The starting design is a helical minibinder of 80 residues, rich in arginine and lysine, that finds no well-defined position on its target when the two are modelled together. That target is a pectinesterase inhibitor domain-containing protein from Myrtoideae. All structures and outcomes here are computational predictions, and none is a measurement of binding.

Target sequence: MASARSSALVALIAAATTLLLAHHASAGRVLLGDLCKNTDYPALCSSMVKSKVNAEKATQSAINYLIVQMRQAKVTVSTAKADKSLLEVCTEMYDDALADLTTSLQNLKSGDKPSLQTNLSAVISNLETCKDTFIDASAKLPFEKLIEHLQQMTSNSLALANALH

Starting design: SAEAKRLFREFRRKLRAFARKGGDPDELEDFLRELYRKHPKDKRQFRRIYRYLKAVADRGNRRAAKLVRFMEKLLRKMDD

The predicted pose of the binder on its target:
Amino acid sequence: MASARSSALVALIAAATTLLLAHHASAGRVLLGDLCKNTDYPALCSSMVKSKVNAEKATQSAINYLIVQMRQAKVTVSTAKADKSLLEVCTEMYDDALADLTTSLQNLKSGDKPSLQTNLSAVISNLETCKDTFIDASAKLPFEKLIEHLQQMTSNSLALANALH
Amino acid sequence: SAEAKRLFREFRRKLRAFARKGGDPDELEDFLRELYRKHPKDKRQFRRIYRYLKAVADRGNRRAAKLVRFMEKLLRKMDD
Repeated sequence: MASARSSALVALIAAATTLLLAHHASAGRVLLGDLCKNTDYPALCSSMVKSKVNAEKATQSAINYLIVQMRQAKVTVSTAKADKSLLEVCTEMYDDALADLTTSLQNLKSGDKPSLQTNLSAVISNLETCKDTFIDASAKLPFEKLIEHLQQMTSNSLALANALH
Repeated sequence: SAEAKRLFREFRRKLRAFARKGGDPDELEDFLRELYRKHPKDKRQFRRIYRYLKAVADRGNRRAAKLVRFMEKLLRKMDD
């Protein structure tokens, strides 16, 4: 009776150890294409990460790509034909998102994965707030596809960040 | 701070759900008081909440309008 429980526990520990070791070895050898396979938008991820680098460099490339796209989108939002008070909310959300992305680069460089994940999640929330402000005001959102595209890029960046050690 | 960003994000999620589906406005006011108690100097986050409520209320969302006066009182307190 005790021998059977001890044998099962040892087997479970051995299996968990093997999975952990295989995971670490795989993470250290993952190529850019393999990193993007675990994102929700792999084709987009591939265009965001343009060189064969490690996971940290891939995450940095994705965040830099997203910053450029976010700045271009802010111009589109600021010139959109919609209620000015609703556009002001979105402009603030884009400004906050850009600040969070800049801080995310600092978090990545310092190895602060929890702060990196928090700031990338905040970008998702800011984009959602802009979209939802129009929905909650019963107003037509003139740049919905743009927001969805930015949300996809942020999701990919967060997935890459989640894979960091 | 990471805790502050998480708490304000959670509040904004609950606020949007309230604006769409309703609920207990006292729960949101209690949450705002706790946010103010914990993070009284994070004026930017509180102003974001107010701008959302005001923009949505001005377009006829009556649920958002219920909280606008509370937010105006809170922001005045923060300016003191």

With V56L, the modelled interface improves. The binder now adopts a defined pose, in which Leu56 on its third helix rests against the target's Asp136. Leucine is one carbon longer than valine, and the added reach may let this helix settle on the target. This variant becomes the running best.

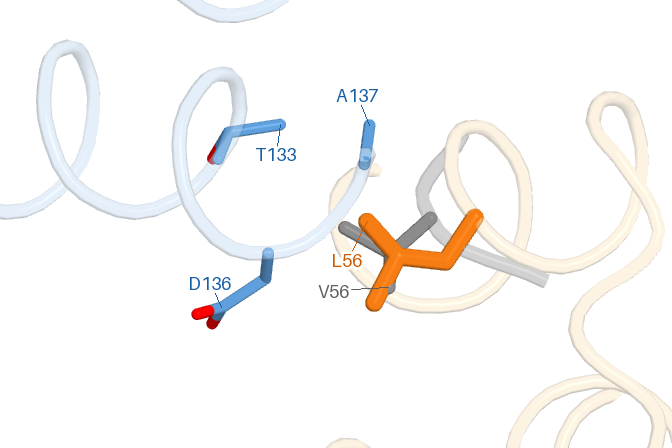
V56L beside target Thr133, Asp136 and Ala137, with the old side chain gray, the new one orange and target residues blue. The close-ups each come from a single predicted structure, whose polar contacts are dashed; the discussion ignores those that don't recur across predictions.

The combination R9V+R12Q+R48H+R59F is predicted to boost binding. On the binder's first helix, Val9 touches target Ala122 as well as the Ser125 that arginine reached, and Gln12 turns a glancing contact with Ser125 into a hydrogen bond. On the third helix, His48 stays against target Met93, adds Glu92, and hydrogen-bonds to Asp96 instead of Asn126. Phe59 gives up a salt bridge to target Asp83 but lies against Asp83, Leu86 and Ala137.

The binder's Arg16 also shifts, leaving Asp136 for Ser125 and Glu128, while its Arg44 loses a salt bridge to Asp100. Nonpolar side chains plausibly suit the alanine and leucine surfaces better than arginine does, though no single substitution can take the credit. All four are carried forward.

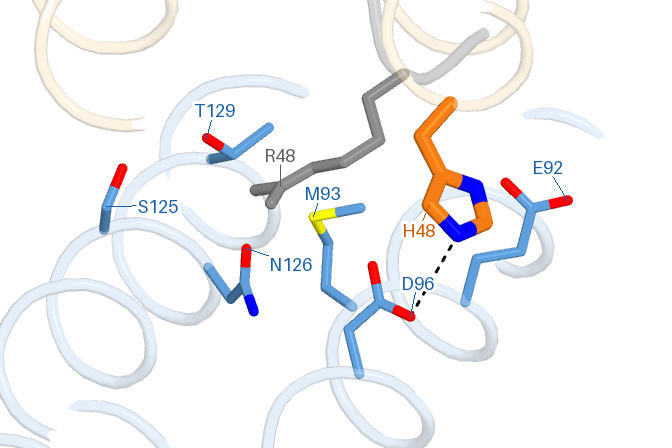
R48H with target Glu92, Met93, Asp96, Ser125, Asn126 and Thr129.

Under A2L+R16A+A19K+R20K, the modelled interface deteriorates sharply. Leu2 sits more fully against target Ser115 and Thr118, and Lys19 forms a salt bridge with Asp136. However, the binder's Arg16 had hydrogen-bonded to Ser125 and Thr129 and paired with Asp132, and its Arg20 had bridged Asp132 and Asp136. Neither replacement keeps a lasting contact. These losses probably outweigh the gains, and the set is dropped.

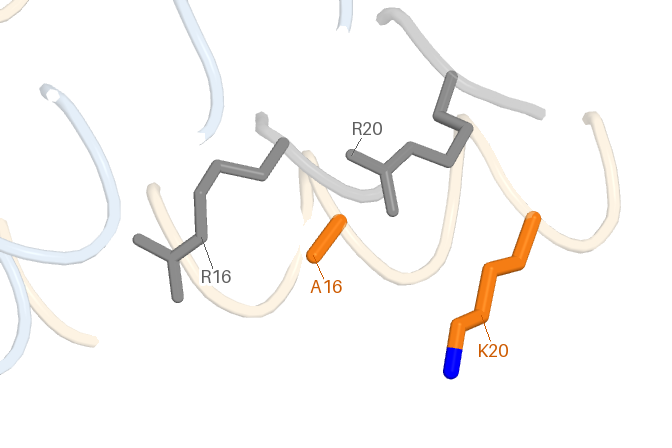
R16A and R20K, with the old binder superimposed on the new pose and no target residue near enough to draw.

R13D is predicted to be tolerated, with no real change. The binder's Arg13 has no persistent partner, whereas Asp13 hydrogen-bonds to target Ser125. Neighboring Gln12 switches its own bond from Ser125 to Thr129, so the serine may simply be exchanging partners. The running best keeps Arg13.

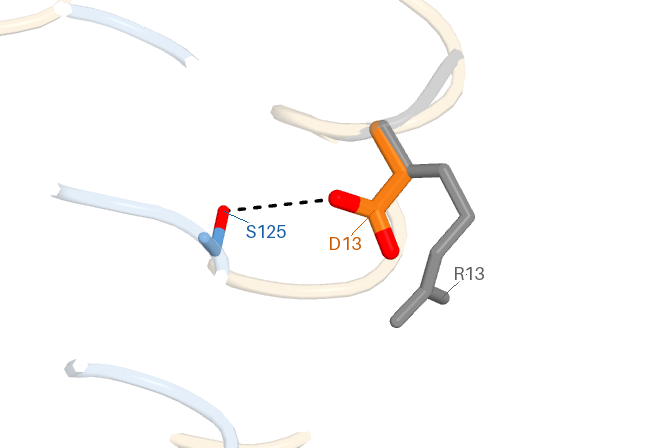
R13D next to target Ser125.

V9L is predicted to diminish binding greatly. Val9 on the binder lies against target Ala122 and Ser125, while leucine shifts to Ser121 and Ala122. Farther away, binder Arg16 loses its bond to the Ser125 backbone and its packing against Thr129, and Leu56 leaves Thr133. The larger side chain seems to nudge the binder out of place, so valine stays.

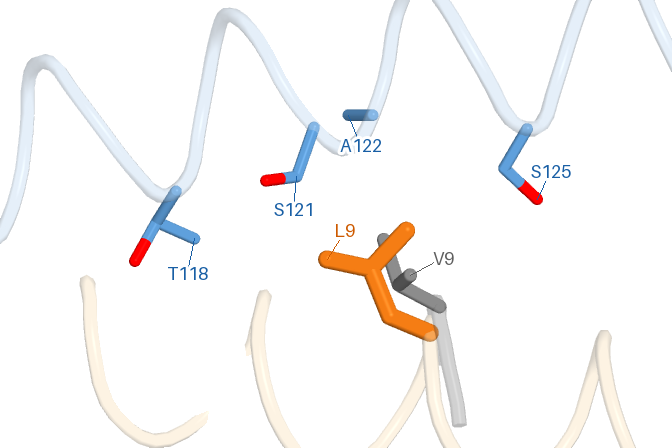
V9L among target Thr118, Ser121, Ala122 and Ser125.

The variant R16Y+R20L+R51K+F59M is predicted to be severely damaging. No reliable pose remains, so only the former contacts can be described. The binder's Arg16 and Arg20 had served the acidic patch at target Asp132 and Asp136, Arg51 had formed salt bridges with Glu88 and Glu92, and Phe59 had covered Leu86 and Ala137. Removing positive charge opposite the aspartates is a likely cause, but the effects cannot be separated. None of these substitutions is kept.

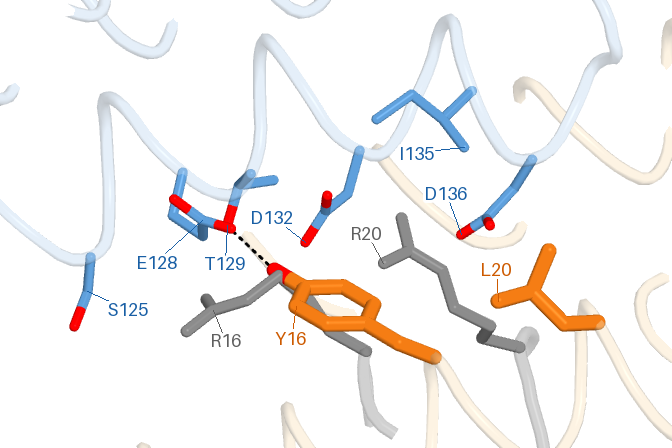
R16Y and R20L with target Ser125, Glu128, Thr129, Asp132, Ile135 and Asp136.

With A2S+Q12H+R51N+Y52N, the modelled interface deteriorates drastically, and the binder again lacks a settled position. Its Ala2 had only grazed the target, and Gln12 had bonded to Ser125. The third helix probably has more at stake: asparagine supplies neither the charge of Arg51 for target Glu88 and Glu92 nor the ring of Tyr52 for Thr129 and Thr133. The running best is unchanged.

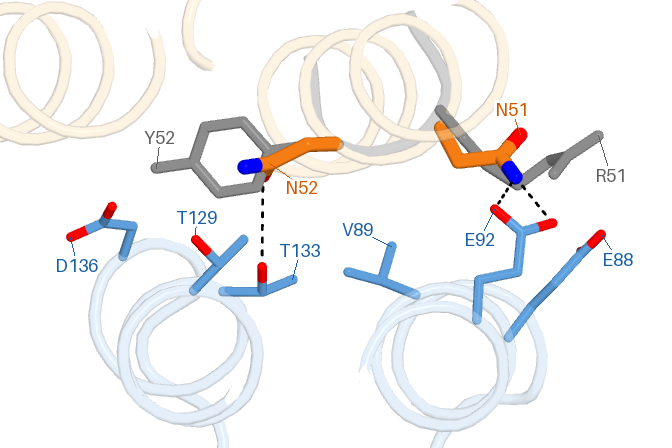
Y52N and R51N facing target Glu88, Val89, Glu92, Thr129, Thr133 and Asp136.

A19V is predicted to be highly advantageous. On the binder's first helix, Ala19 only brushes target Asp136, whereas valine packs against it. Binder Ala55 also comes to rest on Ser85, and Asn61 in a binder loop hydrogen-bonds to the Asp136 backbone, although Gln12 lets go of Ser125. The added methyl groups may fill a gap and help seat this end of the binder. Val19 joins the running best.

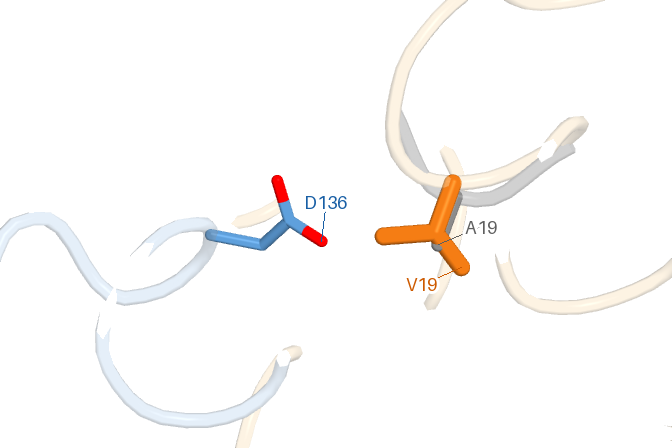
A19V beside target Asp136.

Q12E leaves the modelled interface essentially as it is. The binder's Gln12 now only skims target Ser125 and Thr129. Glutamate makes a hydrogen bond to Ser125, but binder Gln45 loses one to Asp96. An added bond at one position evidently need not help the whole interface, and glutamine is retained.

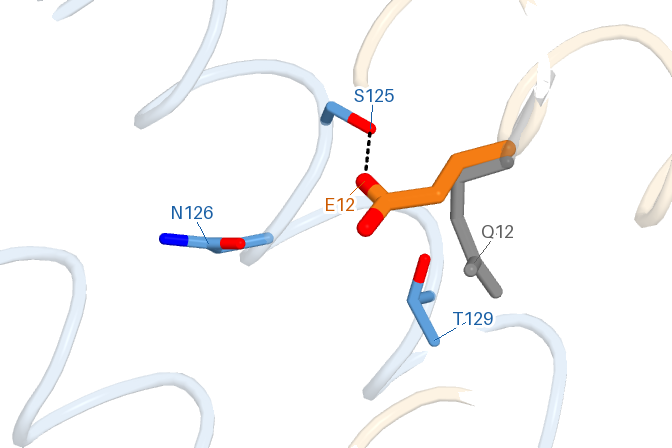
Q12E near target Ser125, Asn126 and Thr129.

For R16H, the prediction is a steep fall in binding. Histidine still touches and hydrogen-bonds to target Thr129, but loses arginine's contacts with Ser125, Glu128 and Asp132. Binder Tyr52 gains a bond to Asp136, while the recent Ala55 and Asn61 contacts disappear. Shorter and mostly neutral, histidine apparently cannot span this polar, acidic stretch. Arg16 remains, and its importance here fits the earlier combinations that replaced it.

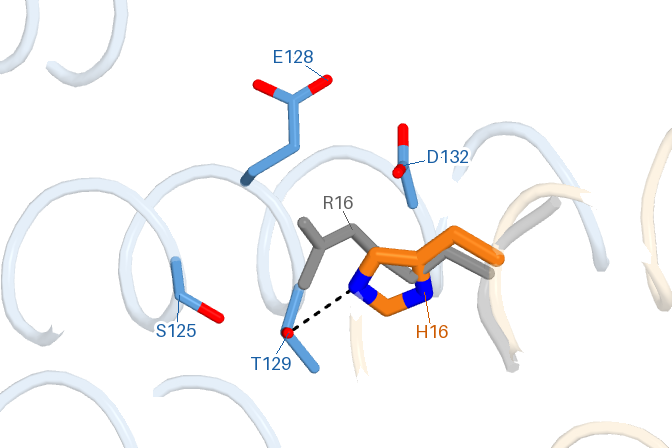
R16H with target Ser125, Glu128, Thr129 and Asp132.

R13D, now in the presence of Val19, is again predicted to make little difference. Aspartate gains the same hydrogen bond to target Ser125 where arginine has no steady partner, and binder Lys5 loses its packing against Asn119. Charge reversal is thus tolerated in both backgrounds, suggesting that position 13 is peripheral. It is not adopted.

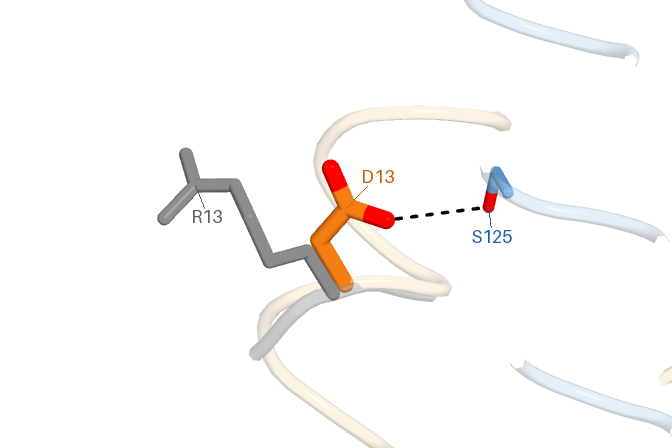
R13D in the Val19 background, with target Ser125.

L56R is predicted to diminish binding substantially. The binder's Leu56 nestles among target Thr133, Asp136 and Ala137. Arginine forms a salt bridge with Asp136 but abandons the other two, and binder Val19 loses its contact with that aspartate. New contacts from Gln12 and His48 do not compensate. Despite the nearby negative charge, this spot seems to call for nonpolar packing, so leucine is kept.

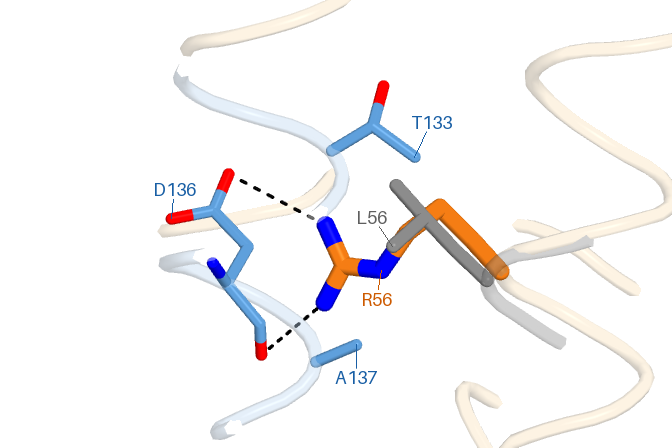
L56R among target Thr133, Asp136 and Ala137.

R6K is predicted to be tolerated, neither helping nor hurting appreciably. Arg6, early in the binder's first helix, leans on target Thr118, which lysine scarcely reaches. That contact probably contributes little, and the running best stands.

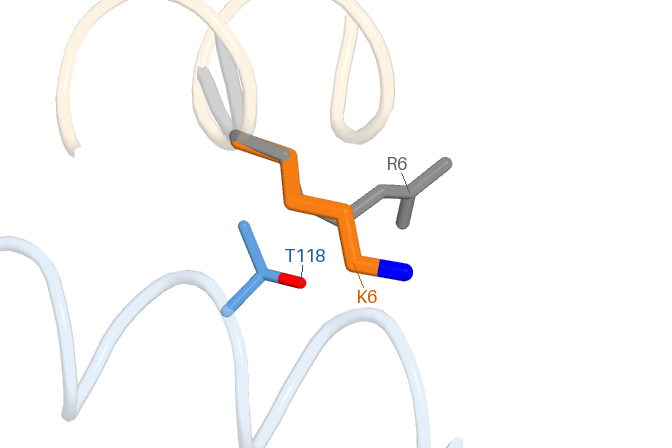
R6K next to target Thr118.

With Q12T, the modelled interface holds steady. Threonine, like glutamine, makes only fleeting contact with target Ser125 and Thr129. Together with the glutamate variant, this suggests that binder position 12 accepts a range of polar side chains. Gln12 stays.

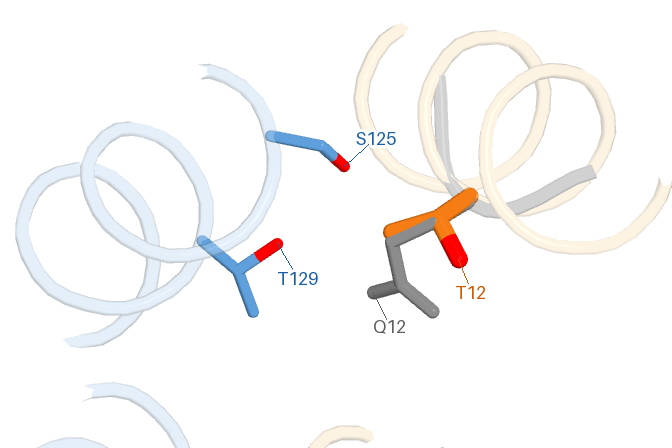
Q12T near target Ser125 and Thr129.

V9A is predicted to be very damaging. Alanine cannot maintain valine's contacts with target Ala122 and Ser125, and binder Lys5 comes away from Thr118, Asn119 and Ala122, although Tyr52 gains a bond to Asp136. Since leucine also fares poorly, position 9 appears to need a close match in size and shape. Valine is retained.

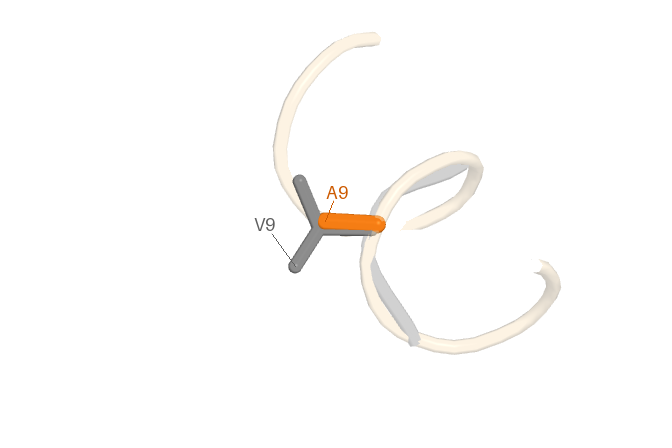
V9A, with the old binder superimposed on the new pose and no target residue within drawing range.

Y52L makes the modelled interface deteriorate markedly, leaving no dependable pose. The binder's Tyr52 lies across target Thr129 and Thr133. Leucine is hydrophobic but lacks both the broad ring and the hydroxyl, as does the asparagine tried earlier. Either feature could matter, though the observed packing points to the ring. The substitution is discarded.

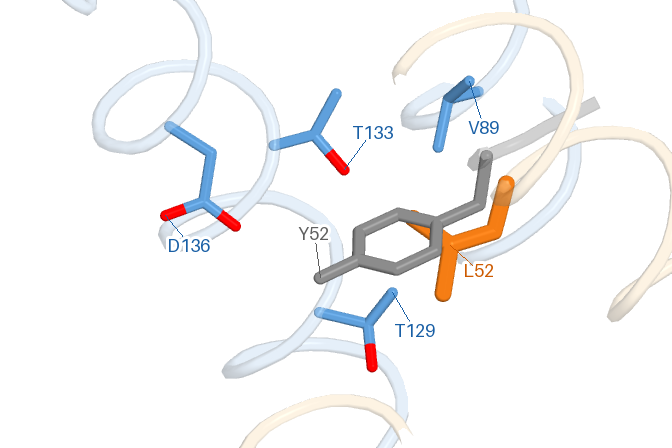
Y52L with target Val89, Thr129, Thr133 and Asp136.

The best design overall carries R9V+R12Q+A19V+R48H+V56L+R59F. It has a well-defined modelled interface and is predicted to bind far better than the starting design.

Final design: SAEAKRLFVEFQRKLRAFVRKGGDPDELEDFLRELYRKHPKDKRQFRHIYRYLKALADFGNRRAAKLVRFMEKLLRKMDD

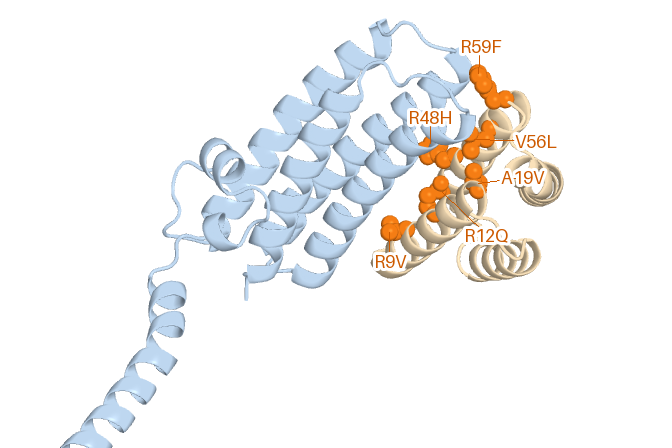
The whole final complex, with the target pale blue, the binder pale orange and the side chains that differ from the start as orange spheres.

On this target's helical, acid-rich face, the predictions favor a binder that combines closely fitted packing with well-placed positive charge. Its first helix needs a medium, branched side chain at position 9, with valine preferred against target Ala122 and Ser125. It also needs the long, charged Arg16 across Ser125 to Asp132, and benefits from Val19 against Asp136. On the third helix, the predictions favor Tyr52 over the target's Thr129 and Thr133, and nonpolar Leu56 among Thr133, Asp136 and Ala137.

The binder's Lys5, Arg20, Arg44 and Arg51 form salt bridges with the surrounding acids, His48 meets Met93 and Asp96, and Phe59 covers Leu86 and Ala137, but none of these is tested alone. Binder positions 6, 12 and 13 tolerate the polar replacements tried singly, without gaining from them. The predictions argue against enlarging or shrinking Val9, replacing Arg16 or Tyr52, and trading the packing of Leu56 for a salt bridge.